A binder at this site has to satisfy several kinds of chemistry at once. Hydrophobic side chains need cover, strand backbones need hydrogen-bond partners, and nearby charged groups need compensation for any water they lose. The target is an NLI interacting factor-like phosphatase from Planctomycetia, possibly a single domain of it, and the binder is a 73-residue minibinder. Every complex here is a model, and every binding outcome is a prediction drawn from those models.

Target sequence: MVYLRPYLAEFLEQTSQLFKLALWSSSSPDYVEAIVSQIIPASVSLEFAWSRDRCITRFDPEWQSYYYVKDLRKVKRYGYDLNRTLIVDDTPRKVERNYGNAIYVTPWYGDDRQDNELRRLAAYLPKFCEAPNLRRIEKRNWKNREY

Starting binder: MTRKEKIAPDFYERFMKLLAENPKASVKEKKKIFEKLFRKLAKKYGFAENDQGLMDDLAAGLAVGNGSLLLLN

Structure prediction before any mutation:
Amino acid sequence: MVYLRPYLAEFLEQTSQLFKLALWSSSSPDYVEAIVSQIIPASVSLEFAWSRDRCITRFDPEWQSYYYVKDLRKVKRYGYDLNRTLIVDDTPRKVERNYGNAIYVTPWYGDDRQDNELRRLAAYLPKFCEAPNLRRIEKRNWKNREY
Amino acid sequence: MTRKEKIAPDFYERFMKLLAENPKASVKEKKKIFEKLFRKLAKKYGFAENDQGLMDDLAAGLAVGNGSLLLLN
């Protein structure tokens, strides 16, 4: 069973008109493959879909557990300009190896069918499509700066 | 069956019931419910209670922690 956040298909279609898209998940490779086949609209192409094997591992001594981090240097080494790269995630420590590249969304747990986070994000993202260095644009409080 | 295939149906059924019983729960409270339920079910199935990979797999089915979307030029 896969629970889809409201506006996901519309968000992906709209955003794909402004940016090239890719997916990077800390889940297993076979799970990522299944999600891509089930969720990504036919009109949307992904540059790549990466899984856990591309993440680095970090140890949290307080919780005595490992967690997976998406290090954007791997995106750079794959041929992309980090000055013009954004990463959207709901879990800051999974993307802690970024610098000015991250936009954070509120986590969605499958239950709030009135959630509008992706619609709001789609309205915000166009400010970045022509920026020569989007890492210089403040984005940590993107929802709060206009209220 | 994989570990996530064994645990996932039970996990999602219980998680959705817990959320329905707590309709005013904040995002932070829902995260705590998720984590507490994961530890309980991991113990039930004999899996590590701190298995972040399994937790990430379960979160991906809810589009929570489903992964990062990269926007590239």

The binder's first two helices lie against the target loop around Y109, and its third presents D56 and D57 to target K94 and R52. Its C-terminal strand runs between target strands that include A22 and V88. Each trial mutates the incumbent, the best design so far, and is compared with it.

Trial 1 changes L to N at position 62 and V to I at position 64. Predicted affinity holds level. Binder N62 gives up target Y3 but hydrogen-bonds to the backbone of W108, while I64 reaches target L8 and L118. Binder K4 loses its salt bridge to target D30. Gains and losses may cancel, and the starting design stays.

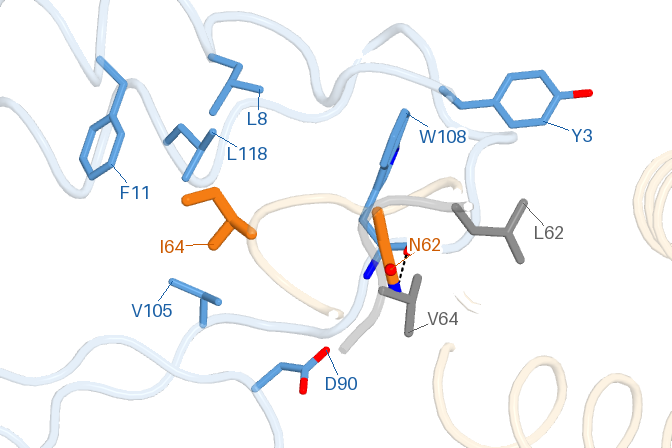
L to N at 62 and V to I at 64 near target Y3, L8, W108 and L118, with old side chains gray (overlaid on the new pose), new ones orange and target residues blue. Dashes in these pictures mark polar contacts in a single prediction; only those that persist from model to model count as bonds in the text.

Trial 2 makes F to D at position 34 and V to K at position 64. Computed binding goes down sharply. Binder F34 had rested on target Y109, and V64 grazed W108. No reliable pose emerges, so we can only suspect that charges sit poorly beside these aromatic rings.

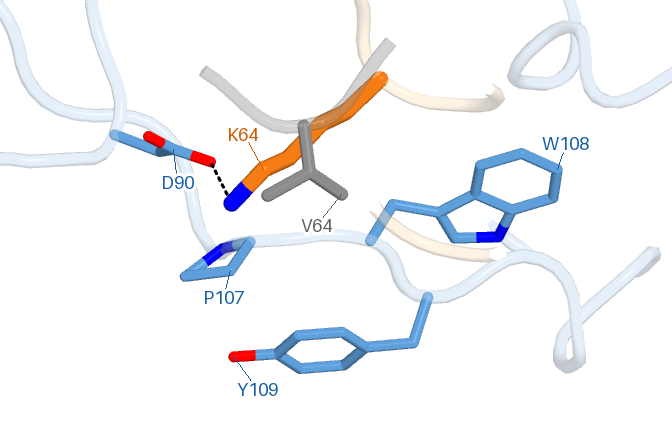
V to K at 64, with target D90, P107, W108 and Y109.

Trial 3 combines M to S at position 16, L to F at 19, K to R at 30 and L to E at 72. This is expected to be a much weaker binder. The first three original residues met target Y3 and the Y109 to D111 loop, while binder L72 lay against target K20, E47, Y80 and T85. Glutamate might be repelled by E47, but without a trustworthy pose the cause stays open.

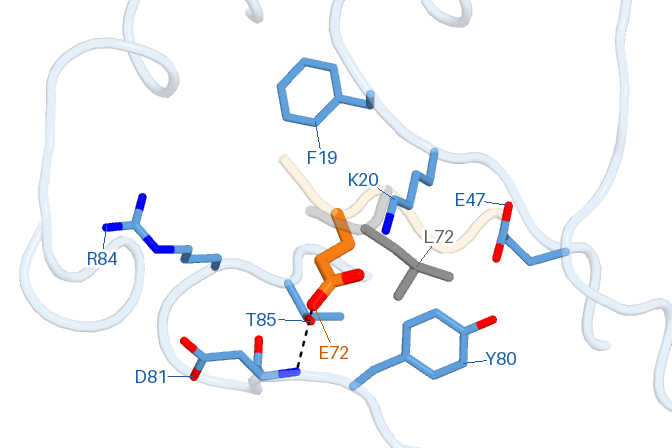
L to E at 72, with target K20, E47, Y80 and T85.

Trial 4 changes S to V at position 68 and L to K at position 72. Predicted affinity rises, and this design becomes the incumbent. Notice that the strand slips by one residue: binder V68 takes over L69's backbone pairing with target V88, and L70 moves into the pocket that held L71. Binder K72 now lies on target F19 and R84, hydrogen-bonds to the L18 backbone and forms a salt bridge with E130. The new register may matter as much as either side chain.

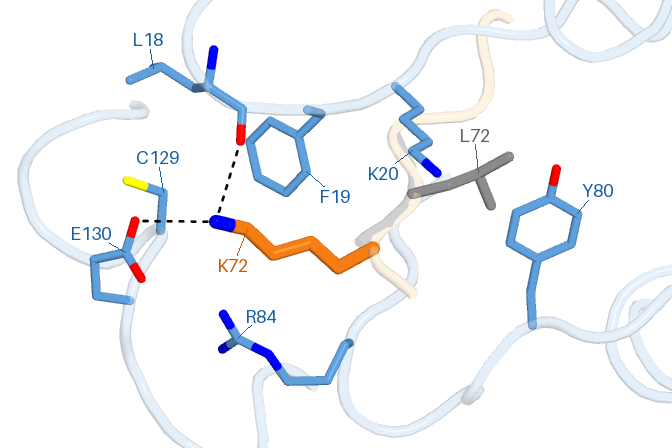
L to K at 72, with target L18, F19, R84 and E130.

Trial 5 makes V to A at position 68 and L to R at position 70. It comes out behind in the prediction. Binder L70 had nestled among target F19, L86, V88 and L125, whereas arginine only brushes L21. Both mutated positions lose their backbone pairing. The cost of burying a charge in that oily pocket plausibly dislodges the strand.

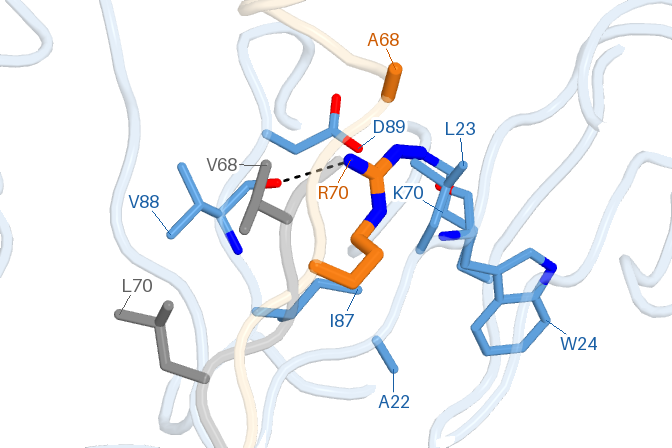
V to A at 68 and L to R at 70, the old binder overlaid on the new pose, with target A22, W24, I87 and V88.

Trial 6 brings D to E at position 56, A to V at 60, G to R at 67 and K to R at 72. Computed binding goes down. Binder E56 keeps aspartate's partners, and V60 adds target S27. Binder R67 gains a salt bridge with target D90 but approaches the positive K70 and K94, while R72 trades target L18 and E130 for backbone hydrogen bonds around C129. Repulsion may contribute, though no single mutation can be blamed.

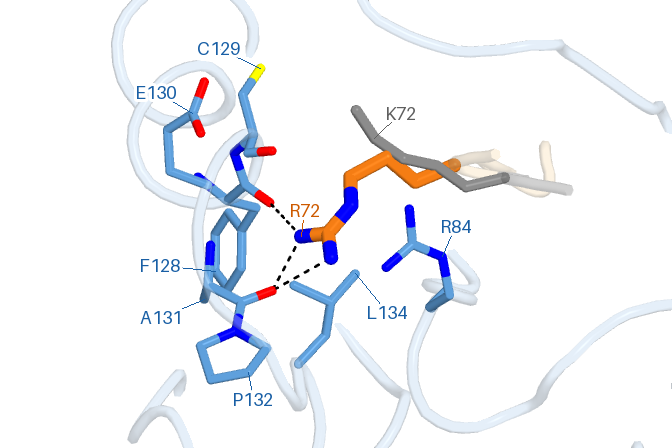
K to R at 72, with target R84, F128, C129 and A131.

Trial 7 changes V to P at position 64 and L to F at position 70. The result is expected to be a stronger binder and takes over as the incumbent. Binder F70 keeps leucine's contacts and adds target F11, T15 and L21, suggesting that the pocket had room to spare. Position 64 moves from target Y109 to I35, and binder N66 gains a hydrogen bond to target D90. Fuller packing and a stiffer loop could both contribute.

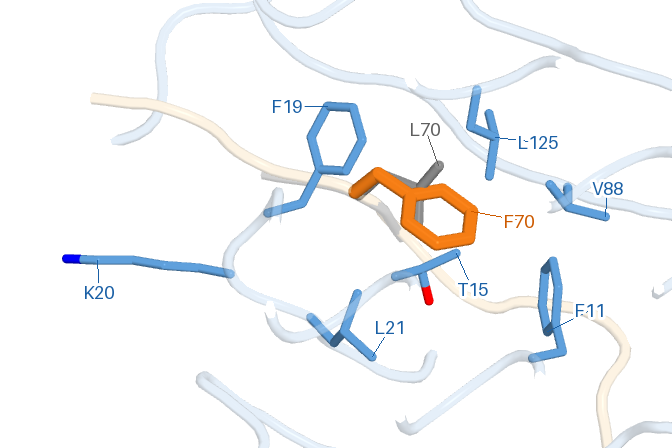
L to F at 70, with target F11, T15, F19, L21, V88 and L125.

Trial 8 combines K to R at position 31, N to Q at 50, L to K at 62 and N to H at 66. Predicted affinity falls. Binder position 31 stays peripheral, but Q50 loses the hydrogen bond to the target Q64 backbone, K62 leaves target Y3, and H66 touches target D90 without asparagine's hydrogen bond. Several small losses probably add up.

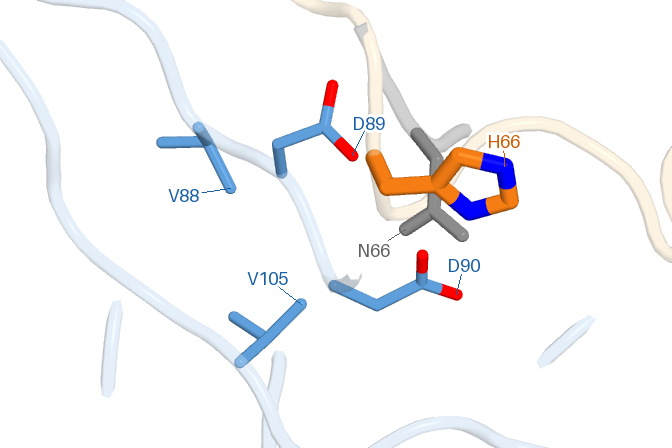
N to H at 66, with target V88, D89, D90 and V105.

Trial 9 makes M to H at position 16 and L to Q at position 62. The pair comes out behind in the prediction. Binder H16 gains a hydrogen bond to target Y3 but leaves G110. Binder L62 had spanned target Y3 and Y109, whereas glutamine keeps only Y109, and binder Y12 also leaves Y3. The new polar bond apparently does not repay the lost packing.

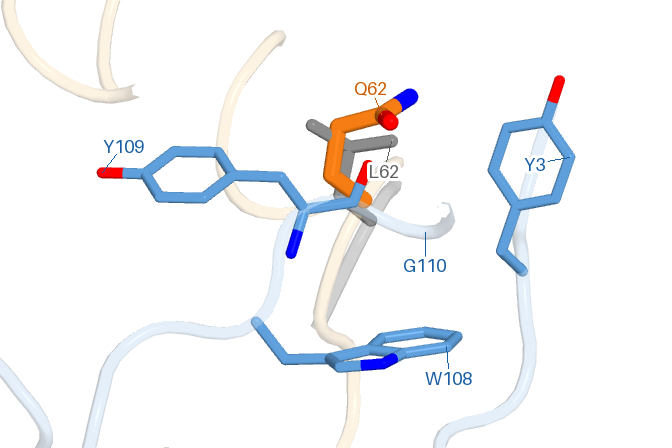
L to Q at 62, with target Y3, W108, Y109 and G110.

Trial 10 brings K to R at position 31, L to F at 58, G to F at 67 and V to L at 68. Computed binding is about the same, so the incumbent stands. Binder R31 and F58 scarcely meet the target. Binder F67 settles against target L8, L12, L23 and I39, and L68 takes over L69's pairing with target A22, but N66 lets go of target D90. The strand seems to exchange one workable arrangement for another.

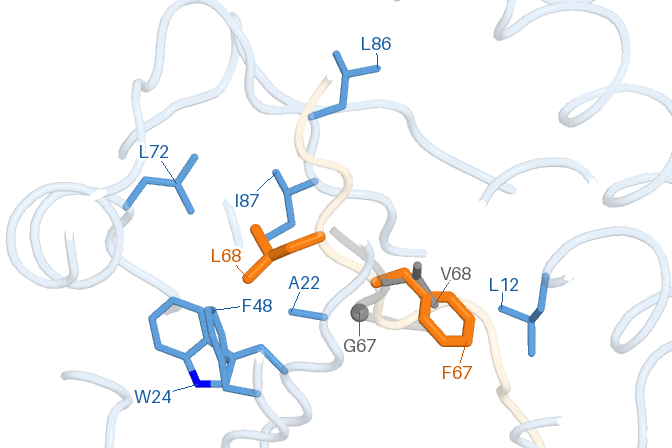
G to F at 67 and V to L at 68, with target L12, A22, W24, F48 and I87.

Trial 11 changes P to A at position 64 and L to E at position 69. Predicted affinity falls steeply. Binder A64 makes only glancing contacts where proline pressed on target I35. Binder E69 keeps its backbone pairing but loses target L23 and V75, and sets a carboxylate among target A22, W24, F48 and I87. Stripping water from that charge is probably costly, and the loop may also miss proline's rigidity.

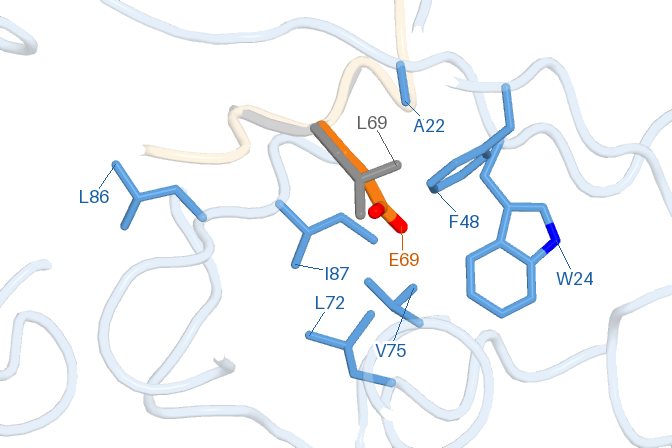
L to E at 69, with target A22, W24, F48, V75 and I87.

Trial 12 makes G to A at position 53 and G to F at position 67. The prediction puts it level with the incumbent, which stays. Binder A53 adds packing on target R52 and Y68, and F67 meets target L8, F11 and L12. As in trial 10, the strand shifts and binder N66 leaves target D90, which may offset the added burial.

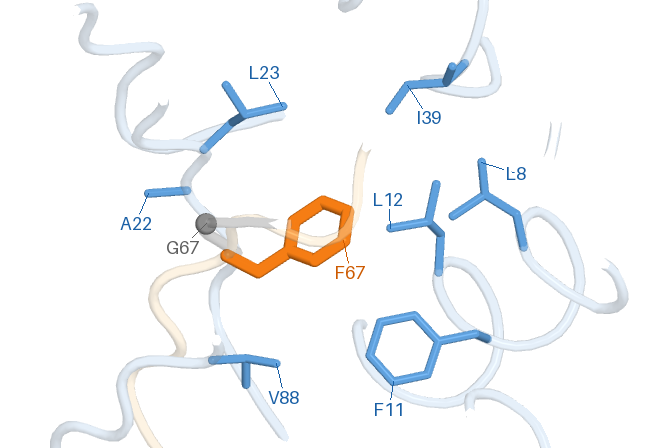
G to F at 67, with target L8, F11 and L12.

Trial 13 changes D to A at position 56 and L to G at position 69. A weaker binder is expected. Binder A56 cannot make aspartate's hydrogen bond to target S26. Binder G69 still pairs with target A22 but abandons all of leucine's packing, including W24, F48 and I87. Either loss could matter, and backbone pairing alone seems not to compensate.

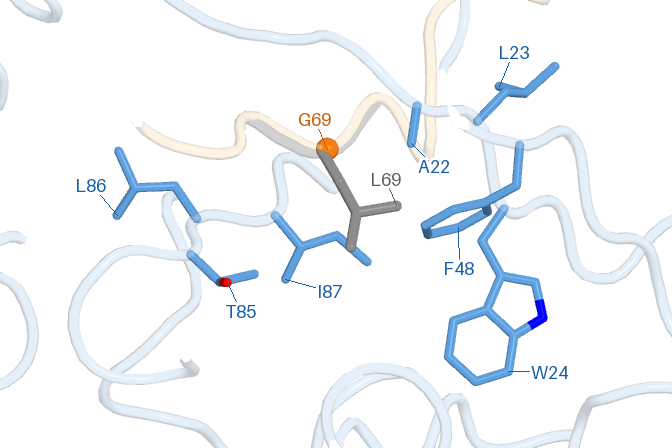
L to G at 69, with target A22, W24, F48 and I87.

Trial 14 makes L to I at position 62 and N to K at position 66. Computed binding goes down. Binder K66 replaces the hydrogen bond to target D90 with a salt bridge, which looks attractive on paper. But binder I62 loses target Y3, as does Y12. Since isoleucine is as hydrophobic as leucine, shape may be the issue, though lysine could share the blame.

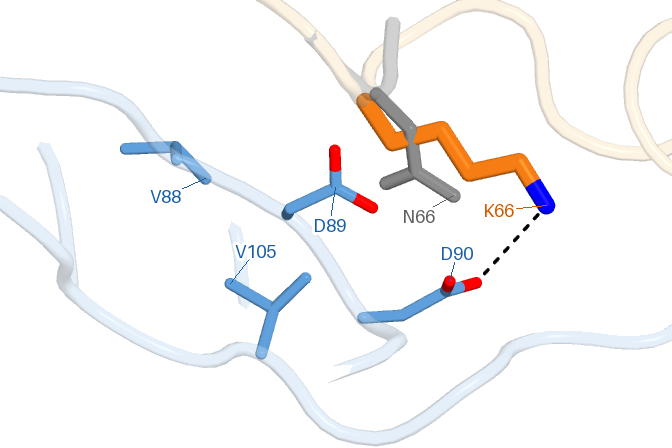
N to K at 66, with target V88, D89, D90 and V105.

Trial 15 combines R to K at position 3, E to L at 35, M to K at 55 and G to V at 65. It comes out ahead in the prediction and becomes the incumbent. Binder K3, like the arginine, has no lasting target contact. Binder L35 and K55, at previously unengaged positions, join F38 around target W63, although K55 nears the positive target R93. Binder V65 covers target L8, F11 and L118, where glycine only skimmed L8. Burying these two hydrophobic patches is the likely benefit, with the credit undivided.

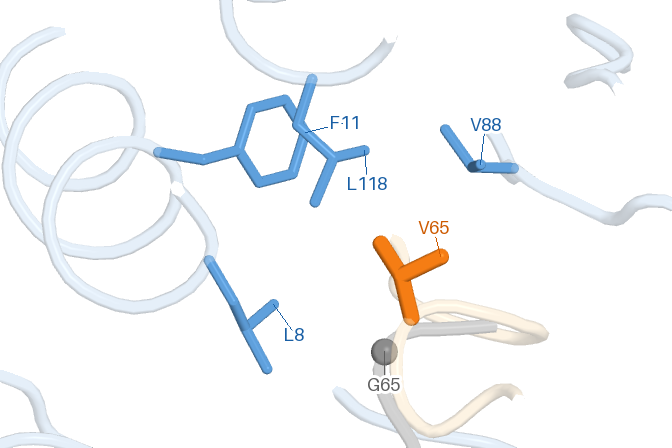
G to V at 65, with target L8, F11, V88 and L118.

Trial 16 changes K to A at position 30 and K to Y at position 72. Predicted affinity falls. Binder A30 still touches target Y109 but forfeits the salt bridge to D111. Binder Y72 adds target L134 and moves its hydrogen bond from the L18 backbone to that of F128. The missing salt bridge is a reasonable suspect, though it is not isolated.

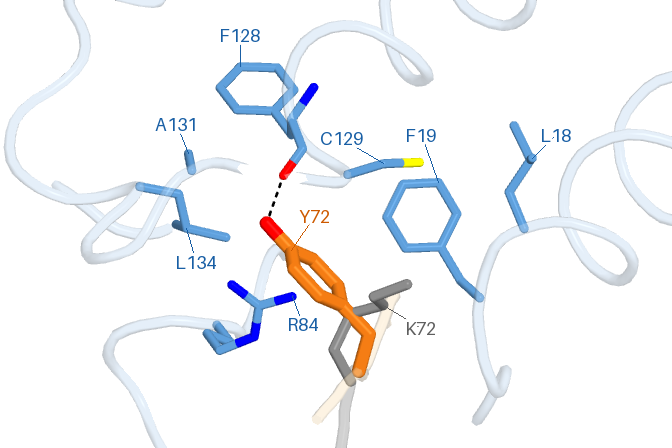
K to Y at 72, with target L18, F19, R84, F128 and L134.

Trial 17 makes M to Q at position 16 and V to S at position 68. Computed binding hardly moves, and the incumbent stays. Binder Q16 keeps target Y3 and exchanges G110 packing for a hydrogen bond to the Y109 backbone. Binder S68 loses target L12 but still pairs with V88, suggesting that the backbone now does most of the work at this position.

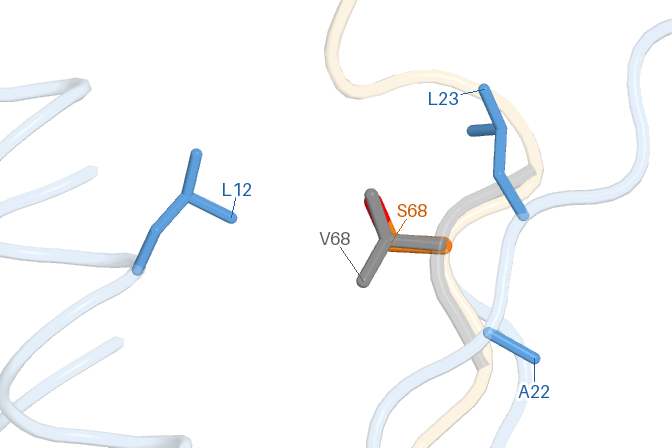
V to S at 68, with target L12, A22 and L23.

Trial 18 changes Y to R at position 12 and V to P at position 68. Predicted affinity is essentially unchanged, leaving the incumbent in place. Binder R12 replaces packing on target M1 and Y3 with a hydrogen bond to the M1 backbone. Binder P68 leaves target L12 but packs on V88 and still pairs with it, presumably through its carbonyl, since proline has no amide hydrogen to donate.

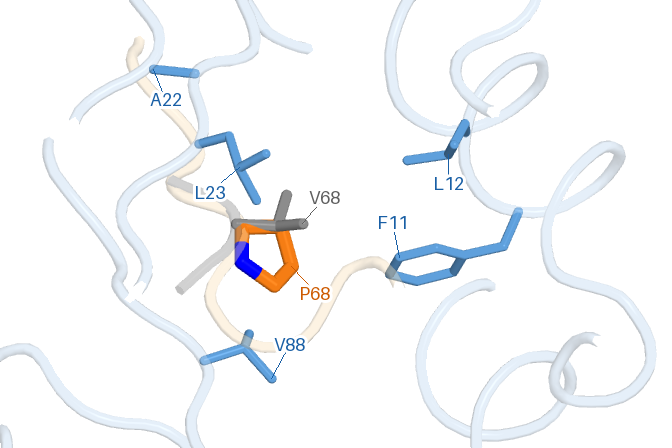
V to P at 68, with target F11, L12 and V88.

The best design overall is that of trial 15, which also carries the mutations of trials 4 and 7. It is expected to be a much stronger binder than the starting design, and its interface is modeled with confidence.

Final binder: MTKKEKIAPDFYERFMKLLAENPKASVKEKKKIFLKLFRKLAKKYGFAENDQGLKDDLAAGLAPVNGVLFLKN

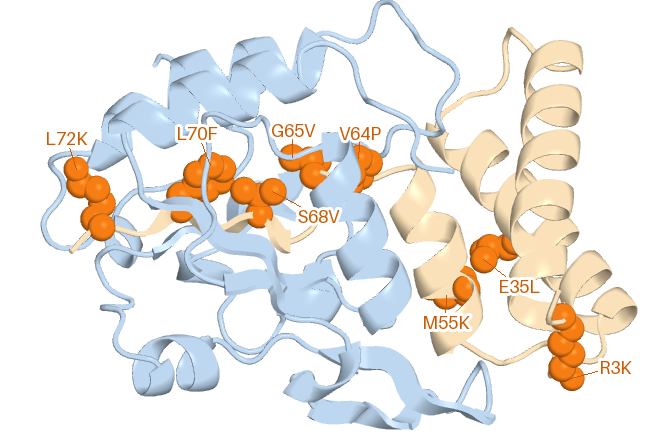
The whole final complex, with the target pale blue, the binder pale orange and side chains that differ from the start as orange spheres.

What does this target want? Although mutations always came in groups, the predictions favor a strand paired with target K20, A22, W24, L86 and V88 and anchored by hydrophobic side chains. That means leucine at binder position 69, against target F48 and I87, and phenylalanine at 70, among target F11, F19 and L125. They also favor proline at binder 64, valine at 65 and cover for target W63 from binder L35, F38 and K55. Leucine at binder 62 spans target Y3 and Y109, and its replacements at best break even.

Around that core, the predictions favor keeping binder K30 by target D111, D56 by S26 and K94, N66 by D90, and lysine at binder 72. Binder positions 12, 16 and 68 accept some quite different side chains, and 67 takes phenylalanine without net gain. The changes to avoid are charges at 69 or 70, removal of the side chain at 69, and new polar contacts bought at the expense of packing in the core.